# Substitutions in an antibody Fv directed at an ABM domain-containing protein

Target, an ABM domain-containing protein from Micrococcales (possibly a single domain of it): MSIVVVARLFPKPGRKADFLAALEAASPAIHAERGCELYAGHEAPDGSLVLIEKWATQADLDAHAVGEPVLAYRAAKAEFEERPPVVEALVPLGYGDATRGTV

Starting Fv: VH: EVKLVESGGGLVQPGGSRKLSCAASGFTFSEALMAWVRQAPGKGPEWVAFIMKKSGETYYADTVTGRFTISRENAKNTLYLEMSSLRSEDTAMYYCARFPLNEDGSAGLDYWGQGTSVTVSS VL: DVVMTQTPLSLPVSLGDQASISCRSSQSVEEFYGITFFHWYLQKPGQSPKLLIYKVSDRASGVPDRFSGSGSGTDFTLKISRVEAEDLGVYFCSQYQFPKTTFGGGTKLEIK

Folding the sequences together gives this model.
Amino acid sequence: MSIVVVARLFPKPGRKADFLAALEAASPAIHAERGCELYAGHEAPDGSLVLIEKWATQADLDAHAVGEPVLAYRAAKAEFEERPPVVEALVPLGYGDATRGTV
Amino acid sequence: EVKLVESGGGLVQPGGSRKLSCAASGFTFSEALMAWVRQAPGKGPEWVAFIMKKSGETYYADTVTGRFTISRENAKNTLYLEMSSLRSEDTAMYYCARFPLNEDGSAGLDYWGQGTSVTVSS
Amino acid sequence: DVVMTQTPLSLPVSLGDQASISCRSSQSVEEFYGITFFHWYLQKPGQSPKLLIYKVSDRASGVPDRFSGSGSGTDFTLKISRVEAEDLGVYFCSQYQFPKTTFGGGTKLEIK
């Protein structure tokens, strides 16, 4: 069963571009990780960022959480972060059409 | 069986230098983040440095930045700590420690060697 | 830096007693993808620290189920349901916010 993650990220005022550069730099290595099916950043209207992720298994997500790519990313963005991210791991409901009912 | 064996400690004068070694066995060394942690007598442990597995990126505690250098030789399963400009407050037991390579997402220093003692005194 | 404060500093017990050790952090311990990076170590006399409990409540390999960890945010507790002689030593809590790990000053579990 795949795992969907929604993370809200909070750049410091005036440092959003630096935060985005750290996320952009980390994304290729994270996309190459085992089981990474989606790792996609979005801007929210309030200036925060929303990251939507999909991992093939819980084991793949667990490995990501302590993997070198995400550790390097966390070190790179730390100076530009106002407060810790809010991260939620979700299980898809899978209603309706498989294409439209899942992420 | 995981085994970490530190060596290279001893008595050193202030301002002196030392190079510590840690021989690793019982796991795939090249796939593990490695650390040095020290413990002064009667005190809690203090993290000193981390080194990434393949990139070789290094991270240091503020108390040792600019004076200590962590390095690794993956082909020899060996971790190093070069210490210079030693001070009395660097007196401690120095441990080599492993950051786990595992699938359950644990992220702690799961195995520590027996340590090597460094004493900085005049 | 995150400061870890343990209480008590010394905990005298009789064998078979329940023991409880507290650790308080100066700020909320980091949680990442549902993982709280808070751990307990036991250092027996003359030995190096050994991982006892990781991720707040998960027992390391070979750790008996009389050890249990709990807590969240800034307040964490280690409990031993029935103290045995092999449990004596100094217990350290720690938190991890890469690349920094900070440790408590220790709680010495000793015989009355």
């Amino acid at each position: 069963m795949s795992i969907v993650v929604v993370a809200r990220l909070f750049p410091k005022p005036g440092r959003k571009a630096d935060f985005l550069a750290a996320l952009e730099a980390a994304s290729p290595a994270i996309h190459a990780e085992r089981g990474c099916e989606l790792y996609a950043g979005h801007e929210a209207p309030d200036g925060s960022l929303v990251l939507i992720e999909k991992w093939a298994t819980q084991a793949d997500l667990d490995a990501h959480a302590v993997g070198e790519p995400v550790l390097a990313y966390r070190a790179a963005k730390a100076e530009f972060e106002e407060r810790p991210p809010v991260v939620e791991a979700l299980v898809p409901l899978g209603y309706g059409d498989a294409t439209r009912g899942t992420v | 069986e995981v085994k970490l064996v530190e060596s290279g400690g001893g008595l050193v004068q202030p301002g002196g230098s030392r190079k510590l070694s840690c021989a690793a066995s019982g796991f795939t060394f090249s796939e593990a983040l490695m650390a040095w942690v020290r413990q002064a007598p009667g005190k809690g442990p203090e993290w000193v440095a981390f080194i990434m597995k393949k990139s070789g990126e290094t991270y240091y505690a503020d108390t040792v930045t600019g004076r200590f250098t962590i390095s690794r030789e993956n082909a020899k399963n060996t971790l190093y700590l070069e210490m210079s400009s030693l001070r009395s407050e660097d007196t401690a037991m120095y441990y080599c420690a492993r950051f786990p390579l595992n699938e359950d997402g644990s992220a702690g220093l799961d195995y520590w060697g027996q340590g090597t003692s460094v004493t900085v005194s005049s | 830096d995150v400061v870890m404060t343990q209480t008590p500093l010394s905990l005298p017990v009789s064998l078979g007693d329940q023991a409880s050790i507290s650790c308080r952090s100066s700020q909320s311990v980091e949680e990442f993808y549902g993982i709280t990076f808070f751990h307990w170590y036991l250092q027996k006399p003359g030995q190096s620290p050994k991982l006892l409990i990781y991720k707040v409540s998960d027992r390391a390999s070979g750790v008996p189920d009389r050890f249990s960890g709990s807590g969240s945010g800034t307040d964490f507790t280690l409990k031993i349901s029935r103290v045995e002689a092999e449990d004596l030593g100094v217990y350290f809590c720690s938190q991890y916010q890469f690349p920094k790990t900070t440790f408590g000053g220790g709680t010495k579990l000793e015989i009355k």

The site centred on a largely helical stretch of the target from Leu61 to Ala75, where the nonpolar Val66, Leu71, Ala72 and Ala75 lay among the charged Glu68 and Arg74. Strand residues, including Val5, Glu53 and Val87, and the loop residues Arg34 and Glu81 also belonged to it.

Antibody residues are marked VH or VL and numbered sequentially along each chain; unmarked residues are the target's. All structures and outcomes came from a prediction model, not from measurement, and real binding may differ. Each step was compared with the working design, the best obtained up to that point.

## VH K54S

Predicted affinity increased with VH K54S, in CDR-H2. The lysine had only grazed Glu68, whereas the serine formed a hydrogen bond to it. A short hydroxyl side chain was probably better placed to meet this carboxylate than a long, flexible one, despite lysine's complementary charge. The substitution was kept.

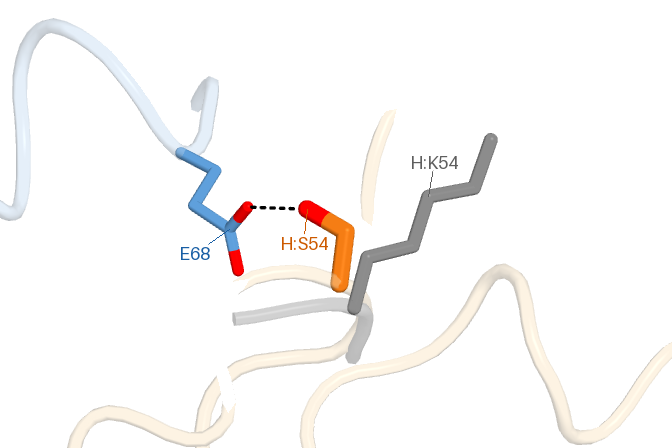
VH K54S beside Glu68, with the old side chain in gray, the new one in orange and the target in blue. Throughout, dashed lines are the polar contacts of just the one model drawn; the text follows the consensus of the predictions, so the two can differ.

## VH F99Y with VL Y33W

When VH F99Y and VL Y33W were combined, computed binding went down sharply, and both were discarded. VH Phe99 had rested on Leu71. VL Tyr33, in CDR-L1, had nestled among Val5, Leu61, Ala65 and Val87 while hydrogen bonding to Glu53 and His64. The variant could not be placed reliably on the target. Tryptophan is bulkier and lacks the hydroxyl, which makes it a plausible cause, but the two substitutions were not separated.

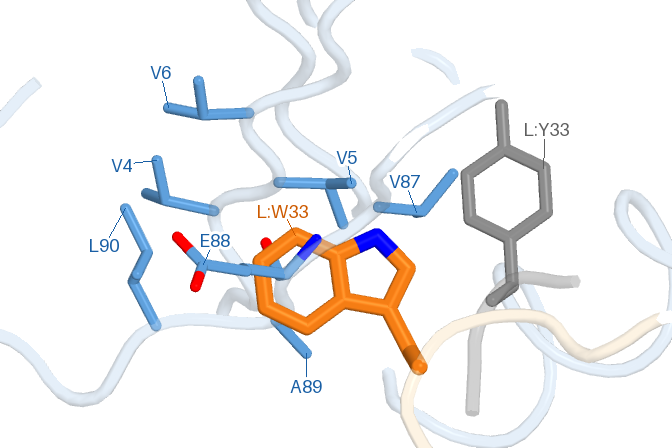
VL Y33W, with the variant laid onto the earlier pose, near target residues including Val5 and Val87.

## VL Y96S/Q97D

The CDR-L3 pair VL Y96S/Q97D increased predicted affinity and entered the working design. Neither position touched the target consistently before or after, and elsewhere VL Tyr33 lost its packing against Glu53. The contacts therefore did not explain the gain.

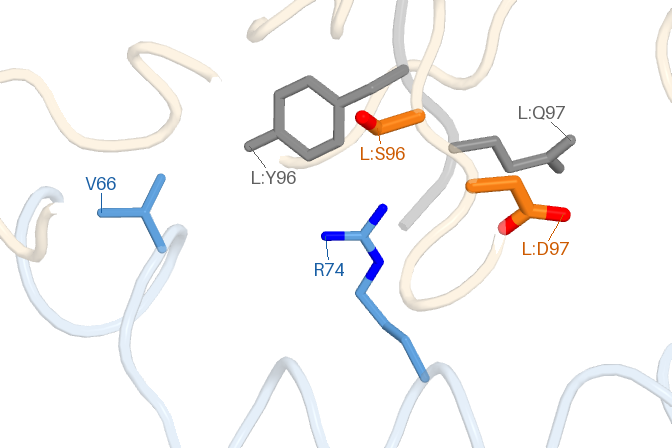
VL Y96S/Q97D, shown with Val66 and Arg74.

## VH Y59W/G105R

Computed binding went down with VH Y59W/G105R. In CDR-H2, the tryptophan lay against Ala75 as the tyrosine had, while in CDR-H3 the arginine leaned on Val66, which the glycine had scarcely reached. Added bulk or the loss of glycine's backbone freedom may have outweighed that closer contact. Neither substitution was retained.

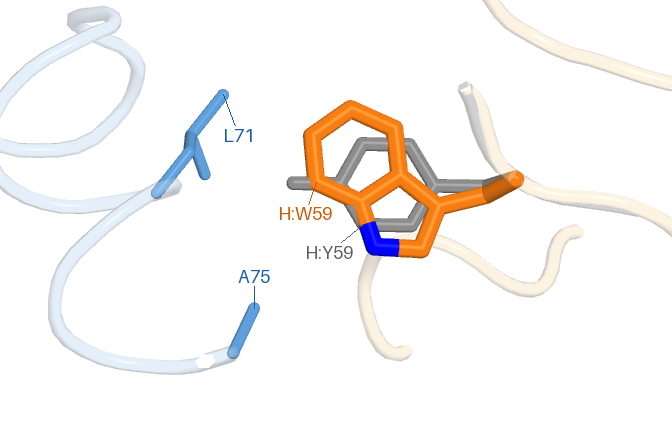
VH Y59W near Leu71 and Ala75, with the old binder laid onto the new pose.

## VL F98M

VL F98M decreased predicted affinity and was set aside. The CDR-L3 phenylalanine had packed against Leu71; methionine reached Arg74 and Ala75 as well, but VH Met52 lost its own contact with Leu71. A rigid aromatic ring seemed to suit this helix surface better than a flexible chain that touched more of it.

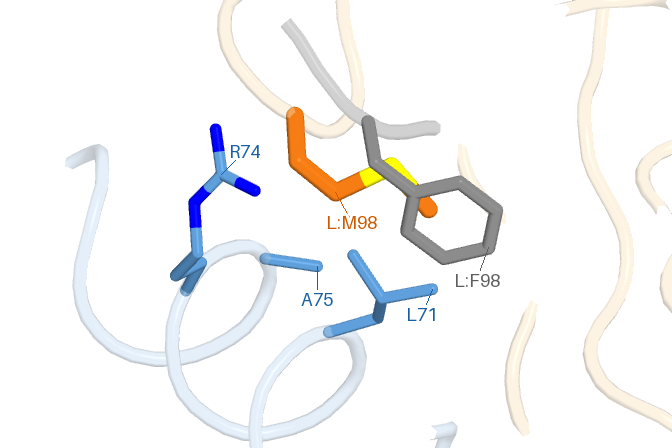
VL F98M with Leu71, Arg74 and Ala75.

## VH A32V

Computed binding was essentially unchanged by VH A32V, and the alanine stayed. Neither residue made a lasting contact from this CDR-H1 position, so the extra nonpolar bulk apparently had nothing to engage. Elsewhere, VL Tyr33 gained contact with Val5 and VL Pro99 lost contact with Ala75.

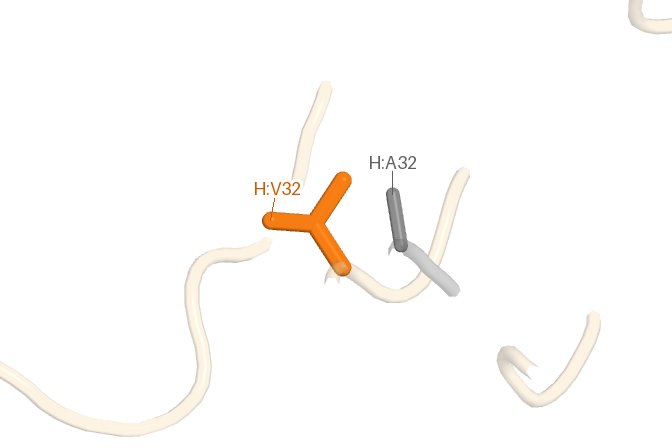
VH A32V, with no target residue near enough to be drawn.

## VH L33I

VH L33I left predicted affinity about where it was and was not adopted. Both isomers lay against Glu68, suggesting that the position of the side-chain branch mattered little. VL Tyr33 added packing against Val5 and Glu53 without evident benefit.

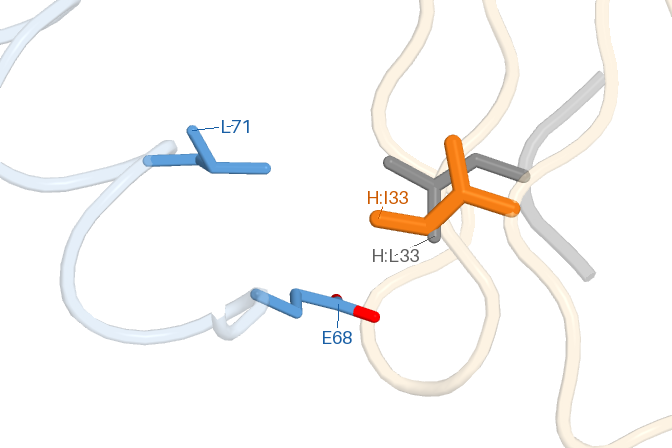
VH L33I beside Glu68 and Leu71.

## VH L33H/M52L with VL F98V

Combining VH L33H/M52L with VL F98V caused a large decrease in predicted affinity, and the working design stood. VH His33 reached Leu71 in addition to Glu68, and VL Val98 touched Arg74 in addition to Leu71. VH Leu52, however, held only Glu68, where methionine had also covered Leu71 and Ala72. VH Lys53 lost its backbone hydrogen bond and packing with Glu68, while VH Ser55 gained hydrogen bonds to that residue. Poorer nonpolar coverage of the helix may have contributed, although no single substitution could be blamed.

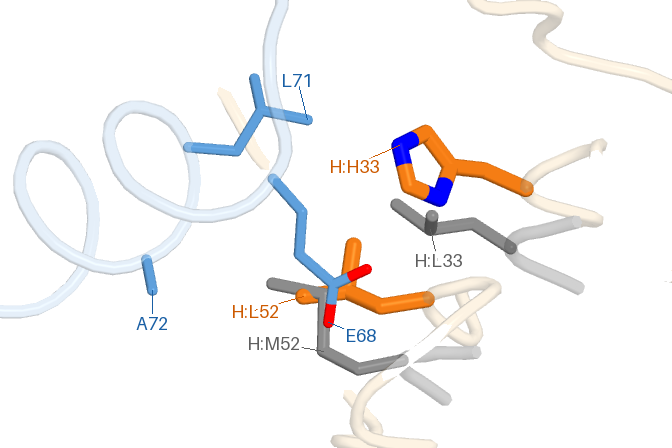
VH L33H/M52L with Glu68, Leu71 and Ala72.

## VH M52L/K53H

With VH M52L/K53H, computed binding held roughly level, and the pair was not carried forward. The leucine again gave up Leu71 and Ala72. The histidine preserved the backbone hydrogen bond to Glu68 and replaced lysine's packing with a further hydrogen bond, and the backbone of VH Ser55 also bonded to Glu68. Either these polar gains offset the lost packing, or VH M52L cost little to begin with. It was thus unlikely to account alone for the preceding step.

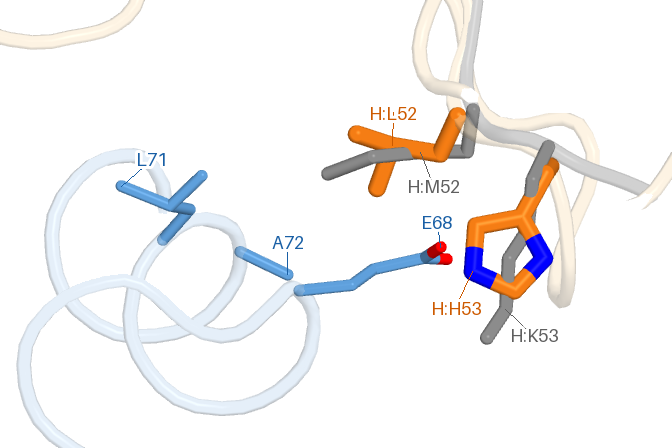
VH M52L/K53H with Glu68, Leu71 and Ala72.

## VH Y59S

Predicted affinity decreased with VH Y59S, so the tyrosine remained. Its ring had rested on Ala75, whereas serine made no stable contact, and VL Phe37 also came away from Arg74. A new salt bridge between VL Asp97 and Arg74 did not make up the difference. Covering the small methyl group of Ala75 probably required a large side chain from the antibody.

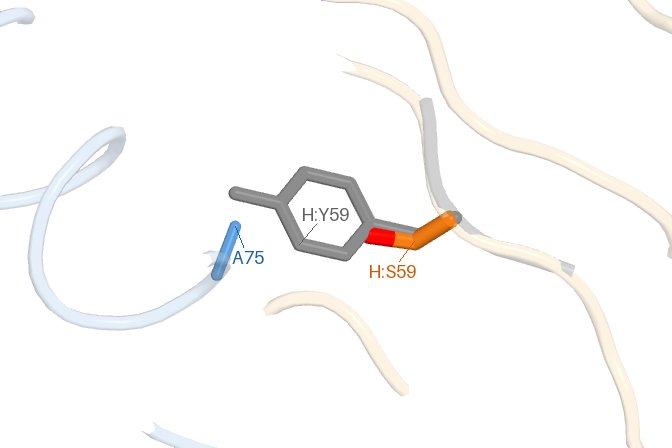
VH Y59S and Ala75, with the old binder laid onto the new pose.

## VH F99Q

Computed binding went up with VH F99Q, which joined the working design. In this comparison, both phenylalanine and glutamine only brushed Leu71. The gains lay elsewhere: VH Glu103 met Asp62, and VL Tyr33 packed against Val5 and Glu53. A smaller, polar residue at the base of CDR-H3 may have let the surrounding loops settle more favorably.

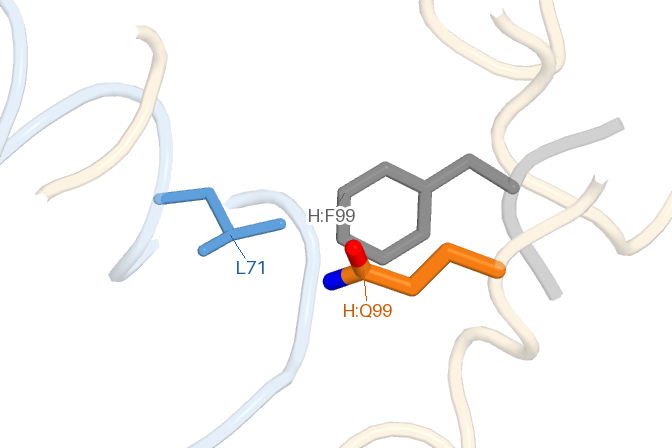
VH F99Q near Leu71.

## VH Y59S with VL F98Y

Pairing VH Y59S with VL F98Y decreased predicted affinity, and neither was kept. Both positions lost contact with Ala75, although VL Tyr98 still lay on Leu71. The VL Asp97 salt bridge to Arg74 also disappeared, as did CDR-H3 contacts with Asp62 and Glu68. Because VH Y59S had already been unfavorable alone, the effect of the added hydroxyl at VL position 98 remained uncertain.

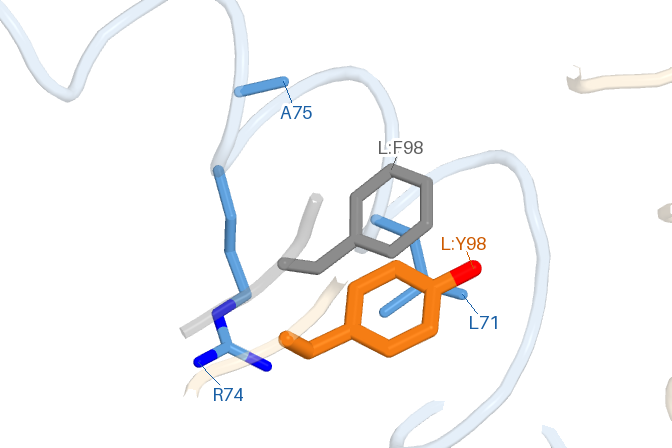
VL F98Y with Leu71, Arg74 and Ala75.

## VH Y59F

VH Y59F made no appreciable difference to computed binding, and tyrosine was retained. Phenylalanine preserved the packing on Ala75. Set beside the serine result, this suggested that the ring did the useful work and that the hydroxyl was dispensable.

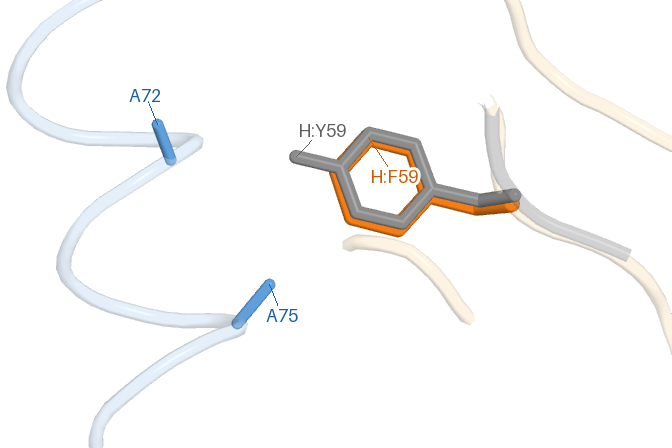
VH Y59F beside Ala72 and Ala75.

## VH A32S/S106T/A107G

Predicted affinity increased with VH A32S/S106T/A107G, and all three were carried forward. VH position 32 stayed clear of the target, while a faint contact with Val66 passed from VH position 106 to VH Gly107. VH Asn102 gained a backbone-to-backbone hydrogen bond with Val66, perhaps because glycine allowed CDR-H3 to bend differently, though no substitution was isolated. The gain came even though VL Glu30 and VL Asp97 lost their salt bridges to Arg74, and VL Glu30 now lay near the similarly charged Glu81.

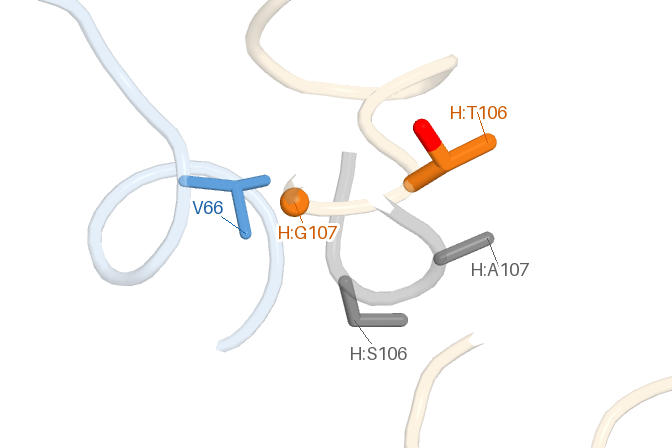
VH S106T/A107G beside Val66.

## VL S96G

Computed binding went down with VL S96G, and the serine was kept. Its light touch on Arg74 vanished with glycine. Other changes looked favorable, including a restored salt bridge from VL Asp97 to Arg74 and a hydrogen bond from VH Asn102 to the Ala63 backbone. The contacts thus explained little; a more flexible CDR-L3 was one possible cause.

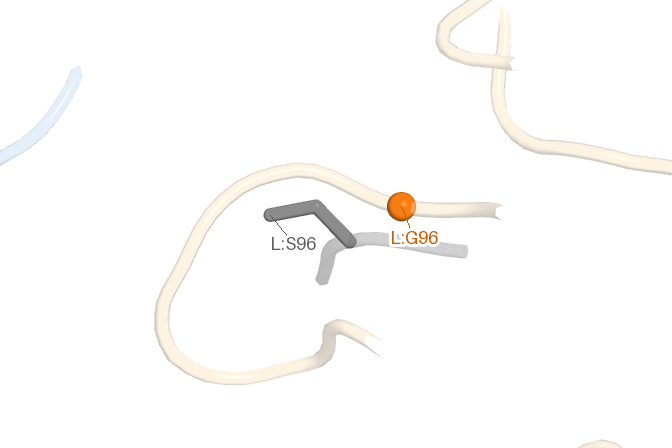
VL S96G, with no target residue close enough to be shown.

## The resulting design: VH A32S/K54S/F99Q/S106T/A107G with VL Y96S/Q97D

The best design overall emerged from the VH A32S/S106T/A107G step. Its predicted affinity was far above that of the starting Fv, and its interface was modelled with moderate confidence.

Final Fv: VH: EVKLVESGGGLVQPGGSRKLSCAASGFTFSESLMAWVRQAPGKGPEWVAFIMKSSGETYYADTVTGRFTISRENAKNTLYLEMSSLRSEDTAMYYCARQPLNEDGTGGLDYWGQGTSVTVSS VL: DVVMTQTPLSLPVSLGDQASISCRSSQSVEEFYGITFFHWYLQKPGQSPKLLIYKVSDRASGVPDRFSGSGSGTDFTLKISRVEAEDLGVYFCSQSDFPKTTFGGGTKLEIK

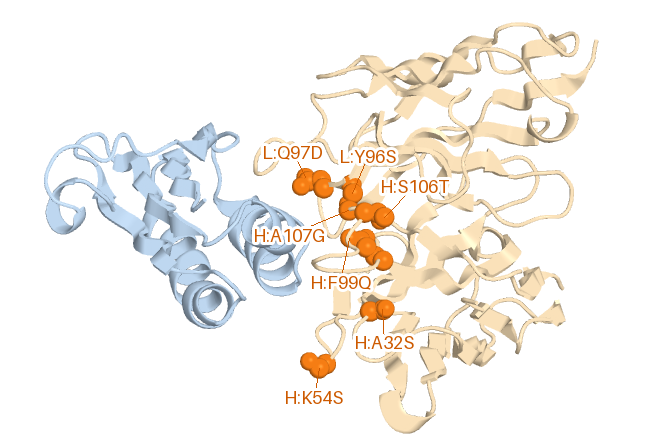
The whole final complex, with the target in pale blue, the Fv in pale orange and side chains that differ from the start as orange spheres.

The predictions favored aromatic side chains over the target's nonpolar surfaces. VL Tyr33 sat among Val5, Leu61, Ala65 and Val87 and hydrogen bonded to Glu53 and His64. VL Phe98 covered Leu71 and Ala75, and either tyrosine or phenylalanine served at VH position 59 against Ala75. VL Phe32 and VL Phe37 packed on Arg74, while VH Met52 and VL Pro99 extended the coverage of the helix.

Among polar features, the predictions favored hydrogen bonding from CDR-H2 to Glu68 and from the backbone of VH Asn102 to Val66, and VH Glu103 ended in a salt bridge with Arg34. Serine was preferred to lysine at VH position 54, although the bond to Glu68 in the final model came from the VH Lys53 backbone. Glutamine was preferred to phenylalanine at VH position 99.

The predictions argued against serine at VH position 59, methionine at VL position 98 and glycine at VL position 96, and less certainly against tryptophan at VL position 33. Additional contacts, even salt bridges to Arg74, were not by themselves a reliable sign of higher predicted affinity.